Interviewer: The target is a PemK/MazF family toxin from a type II toxin-antitoxin system of Dysosmobacter.

Target sequence: MKKRKQNLPRPAVHRMELWWAALPTVPGHVQRGTRPVVIVSNDLGNASSPVVSVVPCTTQRHKPALPTHVYLRGYGLSSGSIAMCEQVMPLDKSCLLRHIGTVYGWYDRLAIQHALATQLGIDLCINLAA

Starting minibinder: SEEEEMSDEEKEKLSKELAKKYKEVAKKIIKEVKEEGKLPTLAEIMELIQKYLPNIDPEDLQILAVGLGVILKKLFAKAQQ

Modelled complex:
């Protein structure tokens, strides 16, 4: 008999938090495995949905630099990481294993916002209030 | 953490140091953007930097591009007055 998942509240998650996450196995070049992710969905949705939007991170620095790559260090990461905004994906909150930290730096928040806009074909000028 | 976190203040200082180090490139980019007459996206600024500095470190590229974007936004705001 399979054990049922406990009816515990899902963890609260907020935009720009870093989480250790188990990514689903999918075919092709989409990122997978257990790795840090950045929560990039808005907080209204984060409070009300079992699904969030995330950007996976990698430590593989030999990859070609892309305008959708954001270099992160600190915030609880064990090593310098690349947030690959071109790999933005939905993720069920149950895949979020452990809170790492929060991207609270203004420079990094702006870089992530604009890398996502670039990935999605949105022309976004620099926003000083970001 | 194996790597030191860099605060926004430290990144702002580094951005200014990079702009000074690459001042001729920064001047060229500002001139080109002013001649086009519209504020570029961050990706377009990064492309312009890489045009003149193809071997720039990617972390420095990110910091310089954000810094130039702030400068350009301020310049365009003044021109609108």
């Amino acid at each position: 008999m399979k054990k049922r998942k406990q009816n515990l509240p899902r963890p609260a998650v907020h935009r720009m938090e870093l989480w250790w996450a188990a990514l689903p196995t999918v075919p092709g070049h989409v990122q997978r495995g257990t790795r840090p992710v950045v929560i990039v969905s808005n907080d209204l949705g984060n409070a009300s949905s079992p699904v969030v939007s995330v950007v996976p991170c990698t430590t593989q620095r030999h990859k070609p630099a892309l305008p959708t790559h954001v270099y992160l260090r600190g915030y609880g990461l064990s090593s310098g990481s690349i947030a690959m905004c071109e790999q933005v994906m939905p993720l069920d909150k149950s895949c979020l294993l452990r809170h790492i930290g929060t991207v609270y730096g203004w420079y990094d928040r702006l870089a992530i916002q604009h890398a996502l806009a670039t990935q999605l074909g949105i022309d976004l000028c620099i926003n000083l209030a970001a | 953490s194996e790597e030191e976190e860099m605060s926004d203040e430290e990144k702002e200082k580094l951005s200014k140091e990079l702009a000074k180090k690459y001042k001729e490139v920064a001047k060229k980019i500002i001139k080109e953007v002013k001649e086009e007459g519209k504020l570029p996206t961050l990706a377009e600024i990064m492309e312009l930097i890489q045009k003149y500095l193809p071997n720039i470190d990617p972390e420095d590229l990110q910091i310089l591009a954000v810094g130039l974007g702030v400068i350009l936004k301020k310049l365009f705001a003044k021109a609108q007055q």

Designer: Every structure and outcome here is predicted, not measured.

Interviewer: Binder loop residue E3 forms a salt bridge with target R73 and hydrogen-bonds to target G80's backbone. True or false: E3→N weakens binding.

Designer: False, predicted binding strengthens, making this the current lead. N3 hydrogen-bonds to the target backbone at G74, L77 and G80 and rests against target S79. A short, neutral amide may suit this loop arrangement.

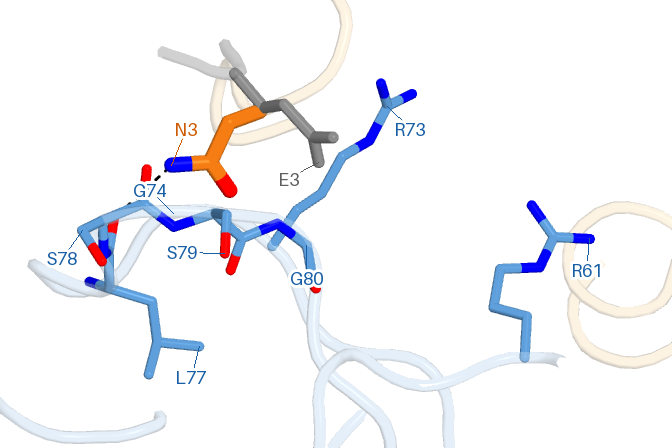
E3→N, old side chain gray and new orange, with target residues including R73, G74 and G80 in blue. Each close-up shows one of several predicted models, with close polar atoms joined by dashes; the discussion ignores those that don't recur across predictions.

Interviewer: In the binder's first helix, K11 lies against target Y107 and pairs with target D108. Is K11→Q an upgrade?

Designer: No, a large predicted downgrade, with no reliable pose. Glutamine cannot form the salt bridge, which this version of the binder seems to need.

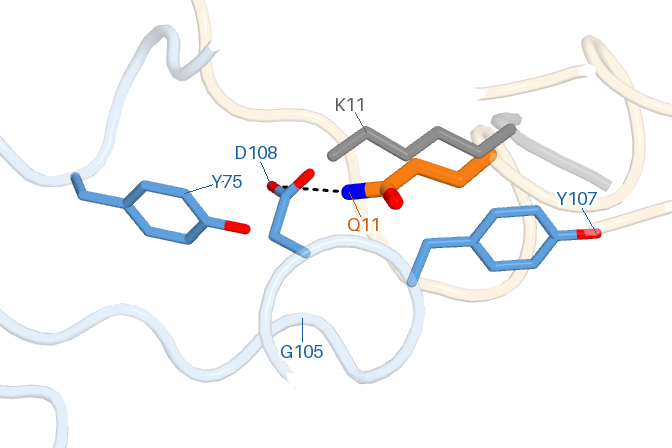
K11→Q near target Y107 and D108.

Interviewer: Binder E5 touches target G74 and Y75, binder M46 target P67, and binder V70 target W106 and L128. Your verdict on E5→P, M46→H and V70→F together?

Designer: Neither help nor hindrance, as modelled. On the target, P5 keeps only G74, H46 spans A65 to P67, and F70 meets W106, L110 and I126. Gains and losses may cancel.

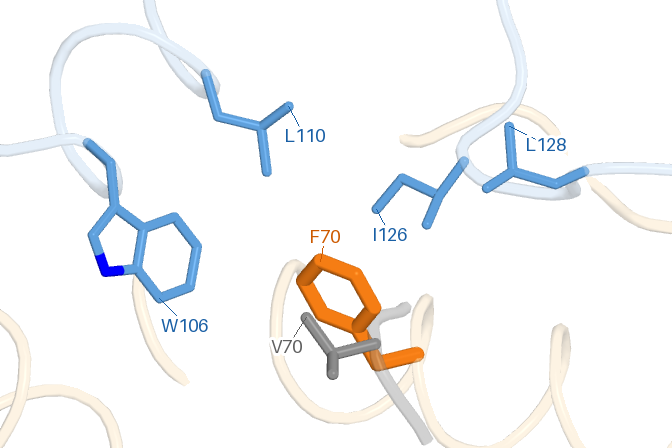
V70→F among target W106, L110, I126 and L128.

Interviewer: Binder E5 also hydrogen-bonds to target Y75's backbone, and binder D8 to the backbone of target W106 and Y107. True or false: E5→M with D8→W weakens binding.

Designer: True, predicted binding is far weaker, and no dependable pose emerges. Losing both carboxylates as hydrogen-bond acceptors could be responsible, as could tryptophan's bulk.

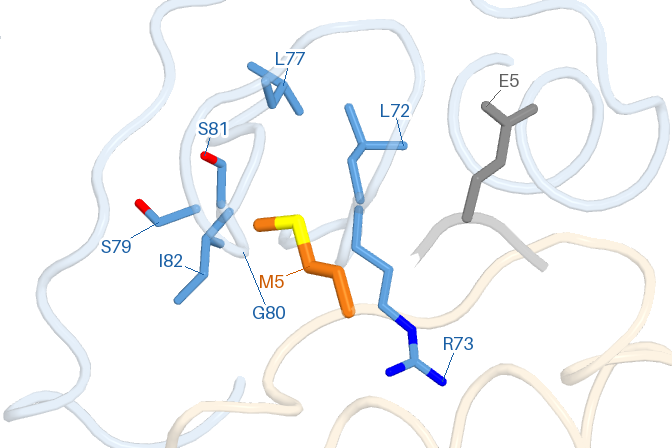
E5→M laid onto the earlier pose, near target R73, L77 and G80.

Interviewer: In the binder's fourth helix, V66 touches target W106, Y107 and L110, while V70 touches target W106 and L128. Is V66→I with V70→F an upgrade?

Designer: Yes, a predicted upgrade, and both join the current lead. I66 contacts target Y107 and L110, and F70 target W106, L110 and I126. Larger hydrophobic side chains probably fill this nonpolar patch better, though neither earns the credit alone.

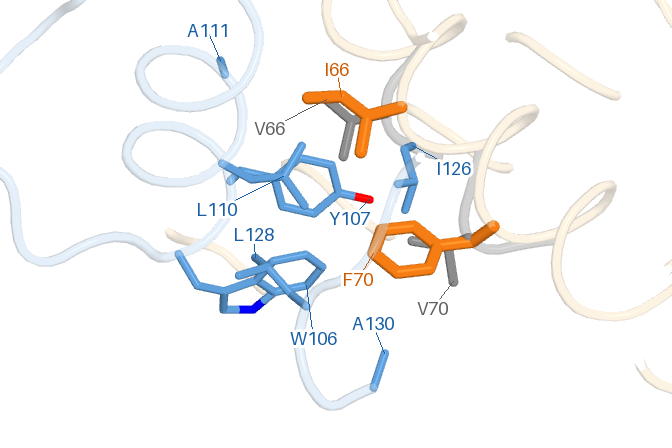
V66→I and V70→F beside target W106, Y107, L110 and I126.

Interviewer: Binder K11 still contacts target Y107 and D108. Is K11→F a help, a hindrance, or neither?

Designer: A severe hindrance in the prediction, leaving the pose uncertain. In this setting, an aromatic ring apparently cannot make up for the lost charge pair.

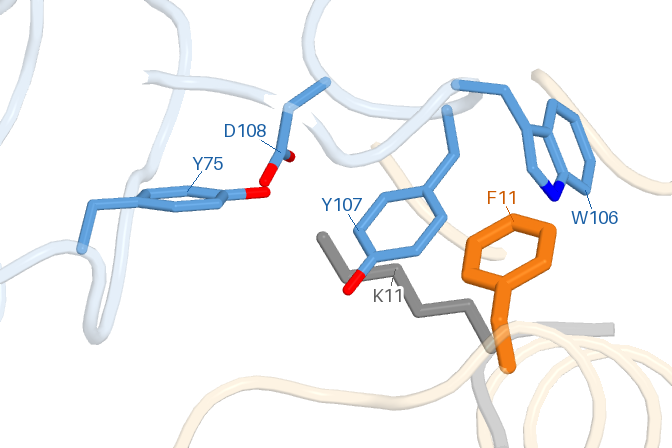
K11→F near target Y75, Y107 and D108.

Interviewer: Binder M46 touches target P67, binder E59 target Y71 and R73, and binder F70 the nonpolar patch. True or false: combining M46→E, E59→Q and F70→I weakens binding.

Designer: True, expected binding falls sharply, without a credible pose. Placing charge against proline, removing the salt bridge to target R73 and losing the ring could each contribute.

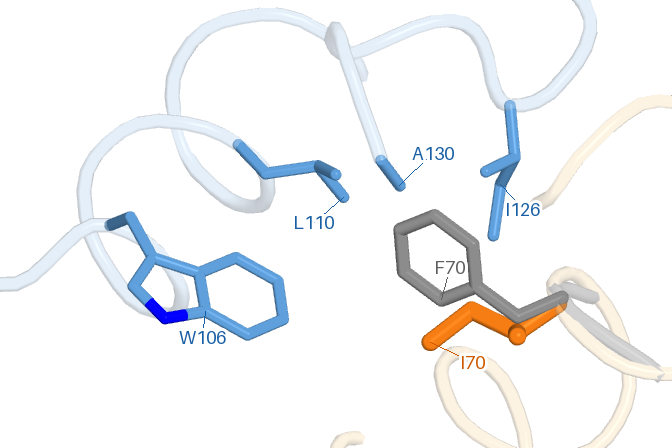
F70→I laid onto the earlier pose, near target W106, L110 and I126.

Interviewer: Binder E5 now contacts target G74, Y75 and Y104, and binder K11 target Y107 and D108. Is E5→P with K11→F an upgrade?

Designer: No, a computed downgrade. P5 keeps those neighbours without the hydrogen bonds, and F11 keeps target Y107 without the salt bridge. The setback is milder than with K11→F alone, so proline may cushion it.

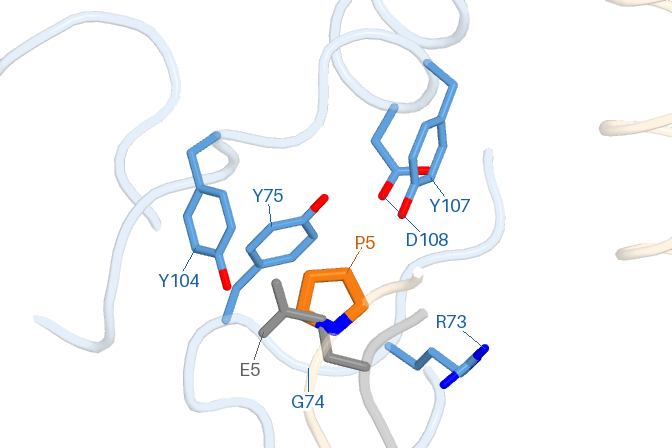
E5→P beside target G74, Y75 and Y104.

Interviewer: Binder F76 and K78, in the fourth helix, make no lasting target contact. Your verdict on F76→M with K78→A?

Designer: Neither help nor hindrance is predicted, probably because the new side chains also stay off the interface.

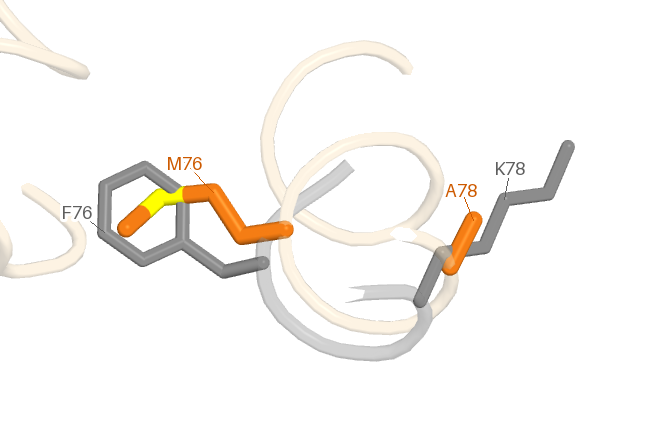
F76→M and K78→A, with no target residue close enough to draw.

Interviewer: Binder E5 contacts target G74, Y75 and Y104. In the binder's third helix, M46 touches target P67 and E47 has no steady partner. True or false: E5→P, M46→H and E47→L together weaken binding.

Designer: False, modelled binding strengthens, and all three enter the current lead. P5 touches target G74, H46 covers target A65, L66 and P67, and L47 also reaches P67. Better coverage of this nonpolar loop is a plausible cause, but the step isolates no single replacement.

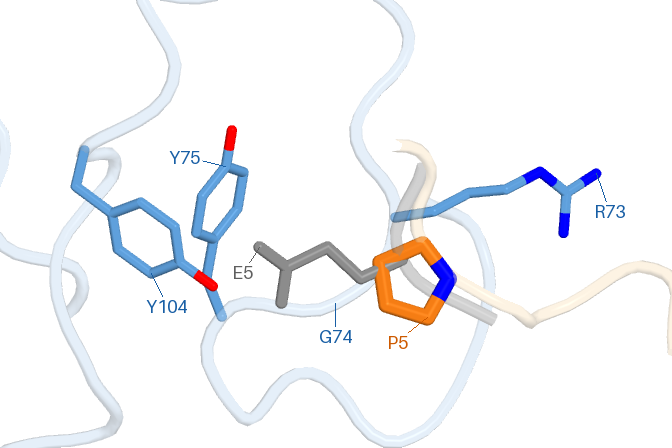
E5→P near target R73, G74, Y75 and Y104.

Interviewer: Binder K11 retains its contacts with target Y107 and D108. Is K11→F an upgrade here?

Designer: No, more of a predicted sidegrade. F11 rests on target Y107, while the salt bridge and some of binder D8's contacts disappear. The contacts don't explain this tolerance; perhaps the latest replacements anchor the binder enough to spare lysine.

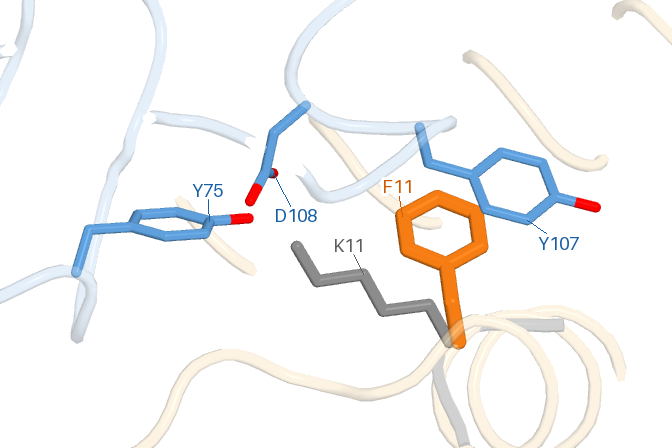
K11→F beside target Y75, Y107 and D108.

Interviewer: Binder S1 has no regular partner, and binder K11 keeps its salt bridge in the current lead. Does S1→N with K11→F help or hinder?

Designer: Neither, really, by prediction. Binder N1 and E4 gain backbone hydrogen bonds to target R73, and F11 again meets target Y107. Bonds from a presumably mobile tail may add little.

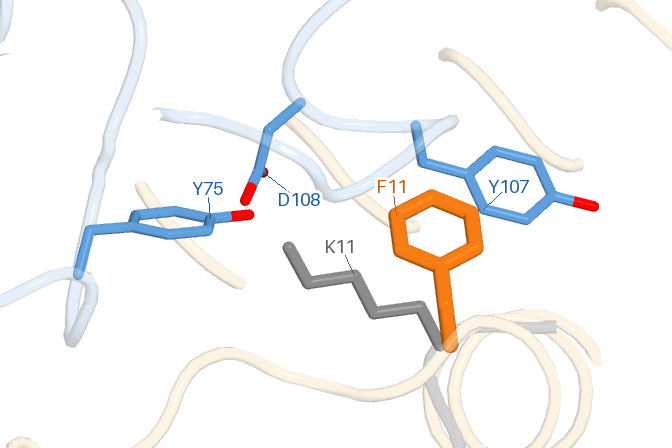
K11→F with target Y75, Y107 and D108.

Interviewer: Binder A43 sits against target P67 and T118, and binder H46 against target A65 to P67. True or false: A43→W with H46→F weakens binding.

Designer: True, computed binding is much weaker. Both keep the same partners, so the contacts offer no explanation. Tryptophan may crowd a space suited to alanine, or histidine's polarity may matter.

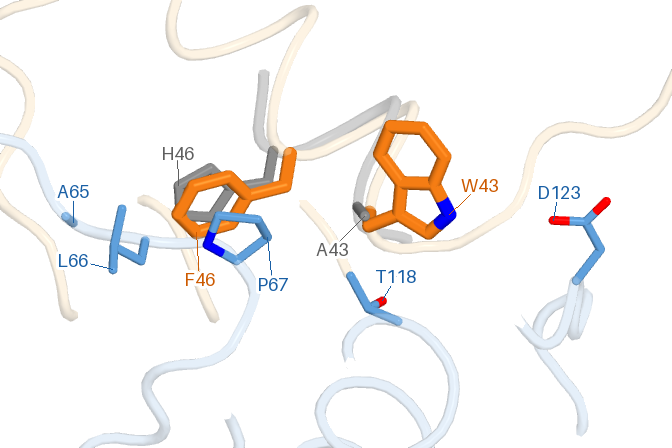
A43→W and H46→F near target A65, L66, P67 and T118.

Interviewer: Binder N3 now hydrogen-bonds to target R73, binder S15 grazes target Y107, and binder L75 has no steady contact. Are N3→E, S15→A and L75→I an upgrade?

Designer: No, a modelled sidegrade. E3 brushes target G74, A15 remains marginal and I75 stays clear. Asparagine may matter less now that its contacts with target L77 and S79 have already gone.

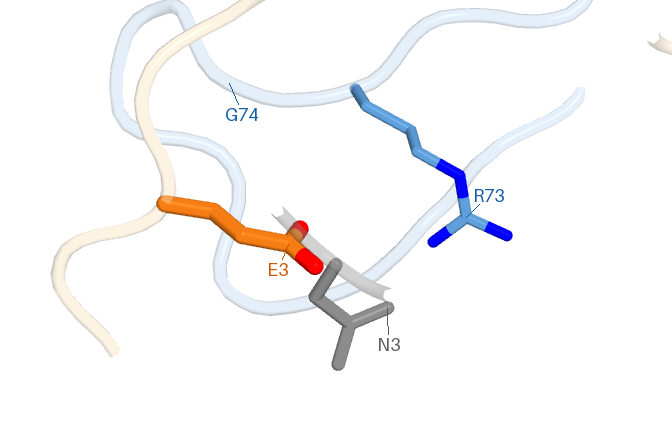
N3→E near target R73 and G74, with the old binder laid onto the new pose.

Interviewer: Binder loop residue N55 has no persistent target contact. Your verdict on N55→D?

Designer: No real effect on predicted binding. D55 finds no partner either, so its charge probably goes unfelt.

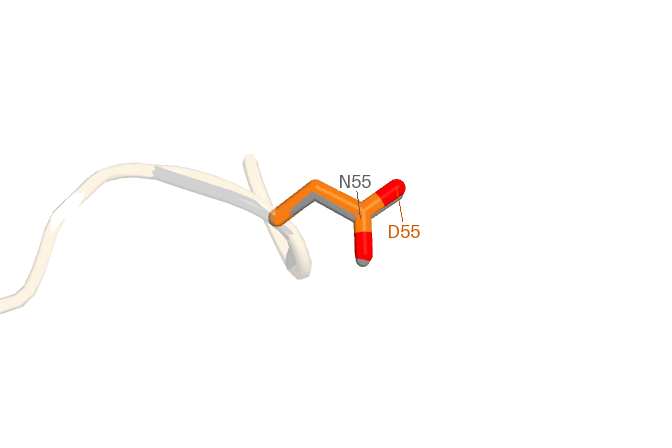
N55→D, with no target residue within drawing distance.

Interviewer: Binder E59 pairs with target R61 and R73 and leans on target Y71. Binder F70 contacts target W106, L110 and I126 to L128. True or false: E59→L with F70→V weakens binding.

Designer: True, predicted binding drops steeply, with no trustworthy pose. Leucine cannot pair with arginine and valine covers less surface; either could be to blame.

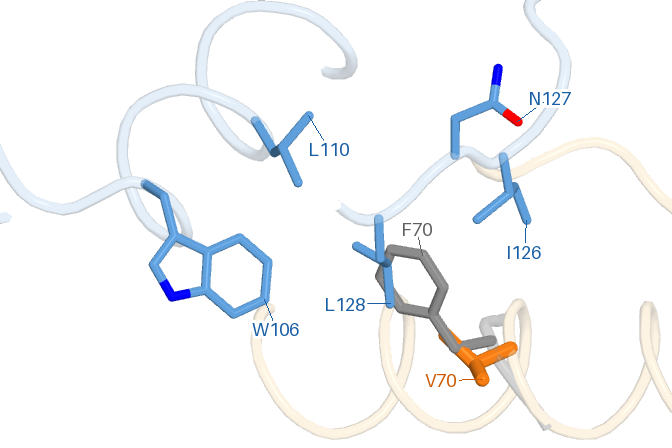
F70→V among target W106, L110, I126 and L128.

Interviewer: With binder E59 bridging those target arginines, is E59→N alone an upgrade?

Designer: No, a predicted downgrade. N59 only skims target Y71, and both salt bridges vanish. This suggests the site needs glutamate's charge, its reach, or both.

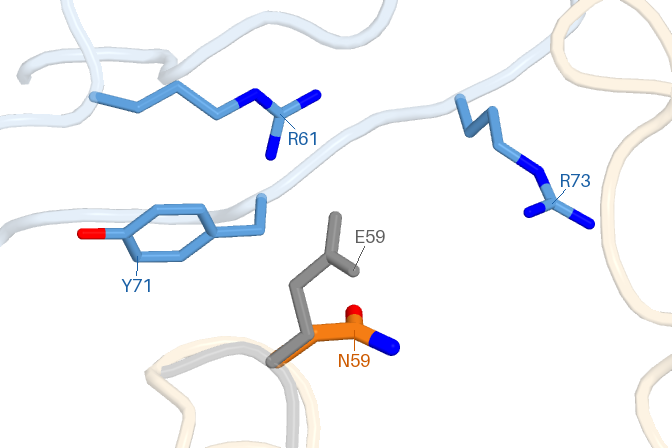
E59→N near target R61, Y71 and R73.

Interviewer: Binder L14, N55 and L75 all lack steady target contacts. Do L14→K, N55→D and L75→I help or hinder?

Designer: They hinder greatly in the prediction, and no convincing pose remains. Interface contacts don't account for it. The other two replacements were tolerated in earlier steps, so suspicion falls on L14→K, whose charge may disturb the binder's own packing.

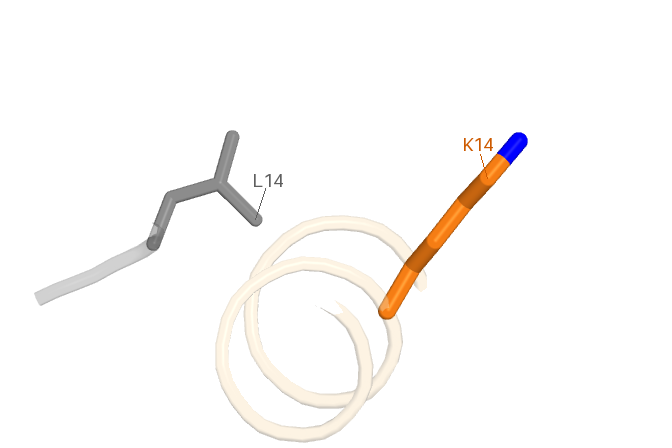
L14→K laid onto the earlier pose, with no target residue near enough to show.

Interviewer: Which design is best overall?

Designer: The one carrying E3→N, E5→P, M46→H, E47→L, V66→I and V70→F. It is predicted to bind far better than the start, with a confidently modelled interface.

Its sequence: SENEPMSDEEKEKLSKELAKKYKEVAKKIIKEVKEEGKLPTLAEIHLLIQKYLPNIDPEDLQILAIGLGFILKKLFAKAQQ

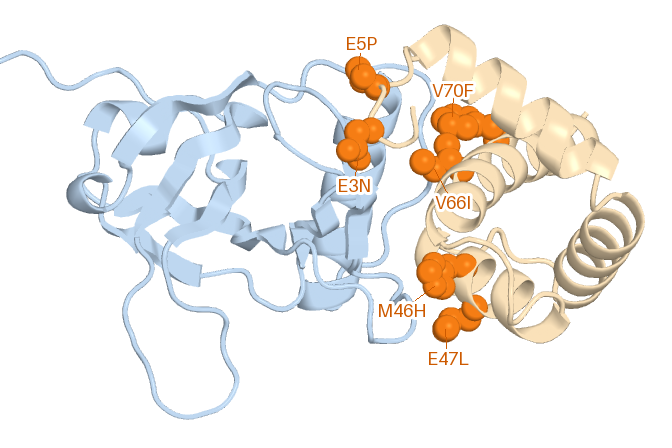
The final complex, target pale blue and binder pale orange, with side chains that differ from the start as orange spheres.

Interviewer: What does this target want from a binder?

Designer: The predictions favor large hydrophobic side chains at binder positions 66 and 70, isoleucine and phenylalanine, against the target patch around W106, L110 and I126. Around target P67, they favor the binder's small A43, polar aromatic H46 and nonpolar L47 as a group. They also favor glutamate at binder 59, facing target R61 and R73, and retaining binder D8 against the target backbone. Lysine at binder 11, opposite target D108, is the safer choice, although phenylalanine is tolerated in the best design.

They disfavor neutralizing binder 59, along with combinations that shrink 70, enlarge 43 and 46, or put a charge at 14. Replacements confined to positions away from the interface bring no predicted gain.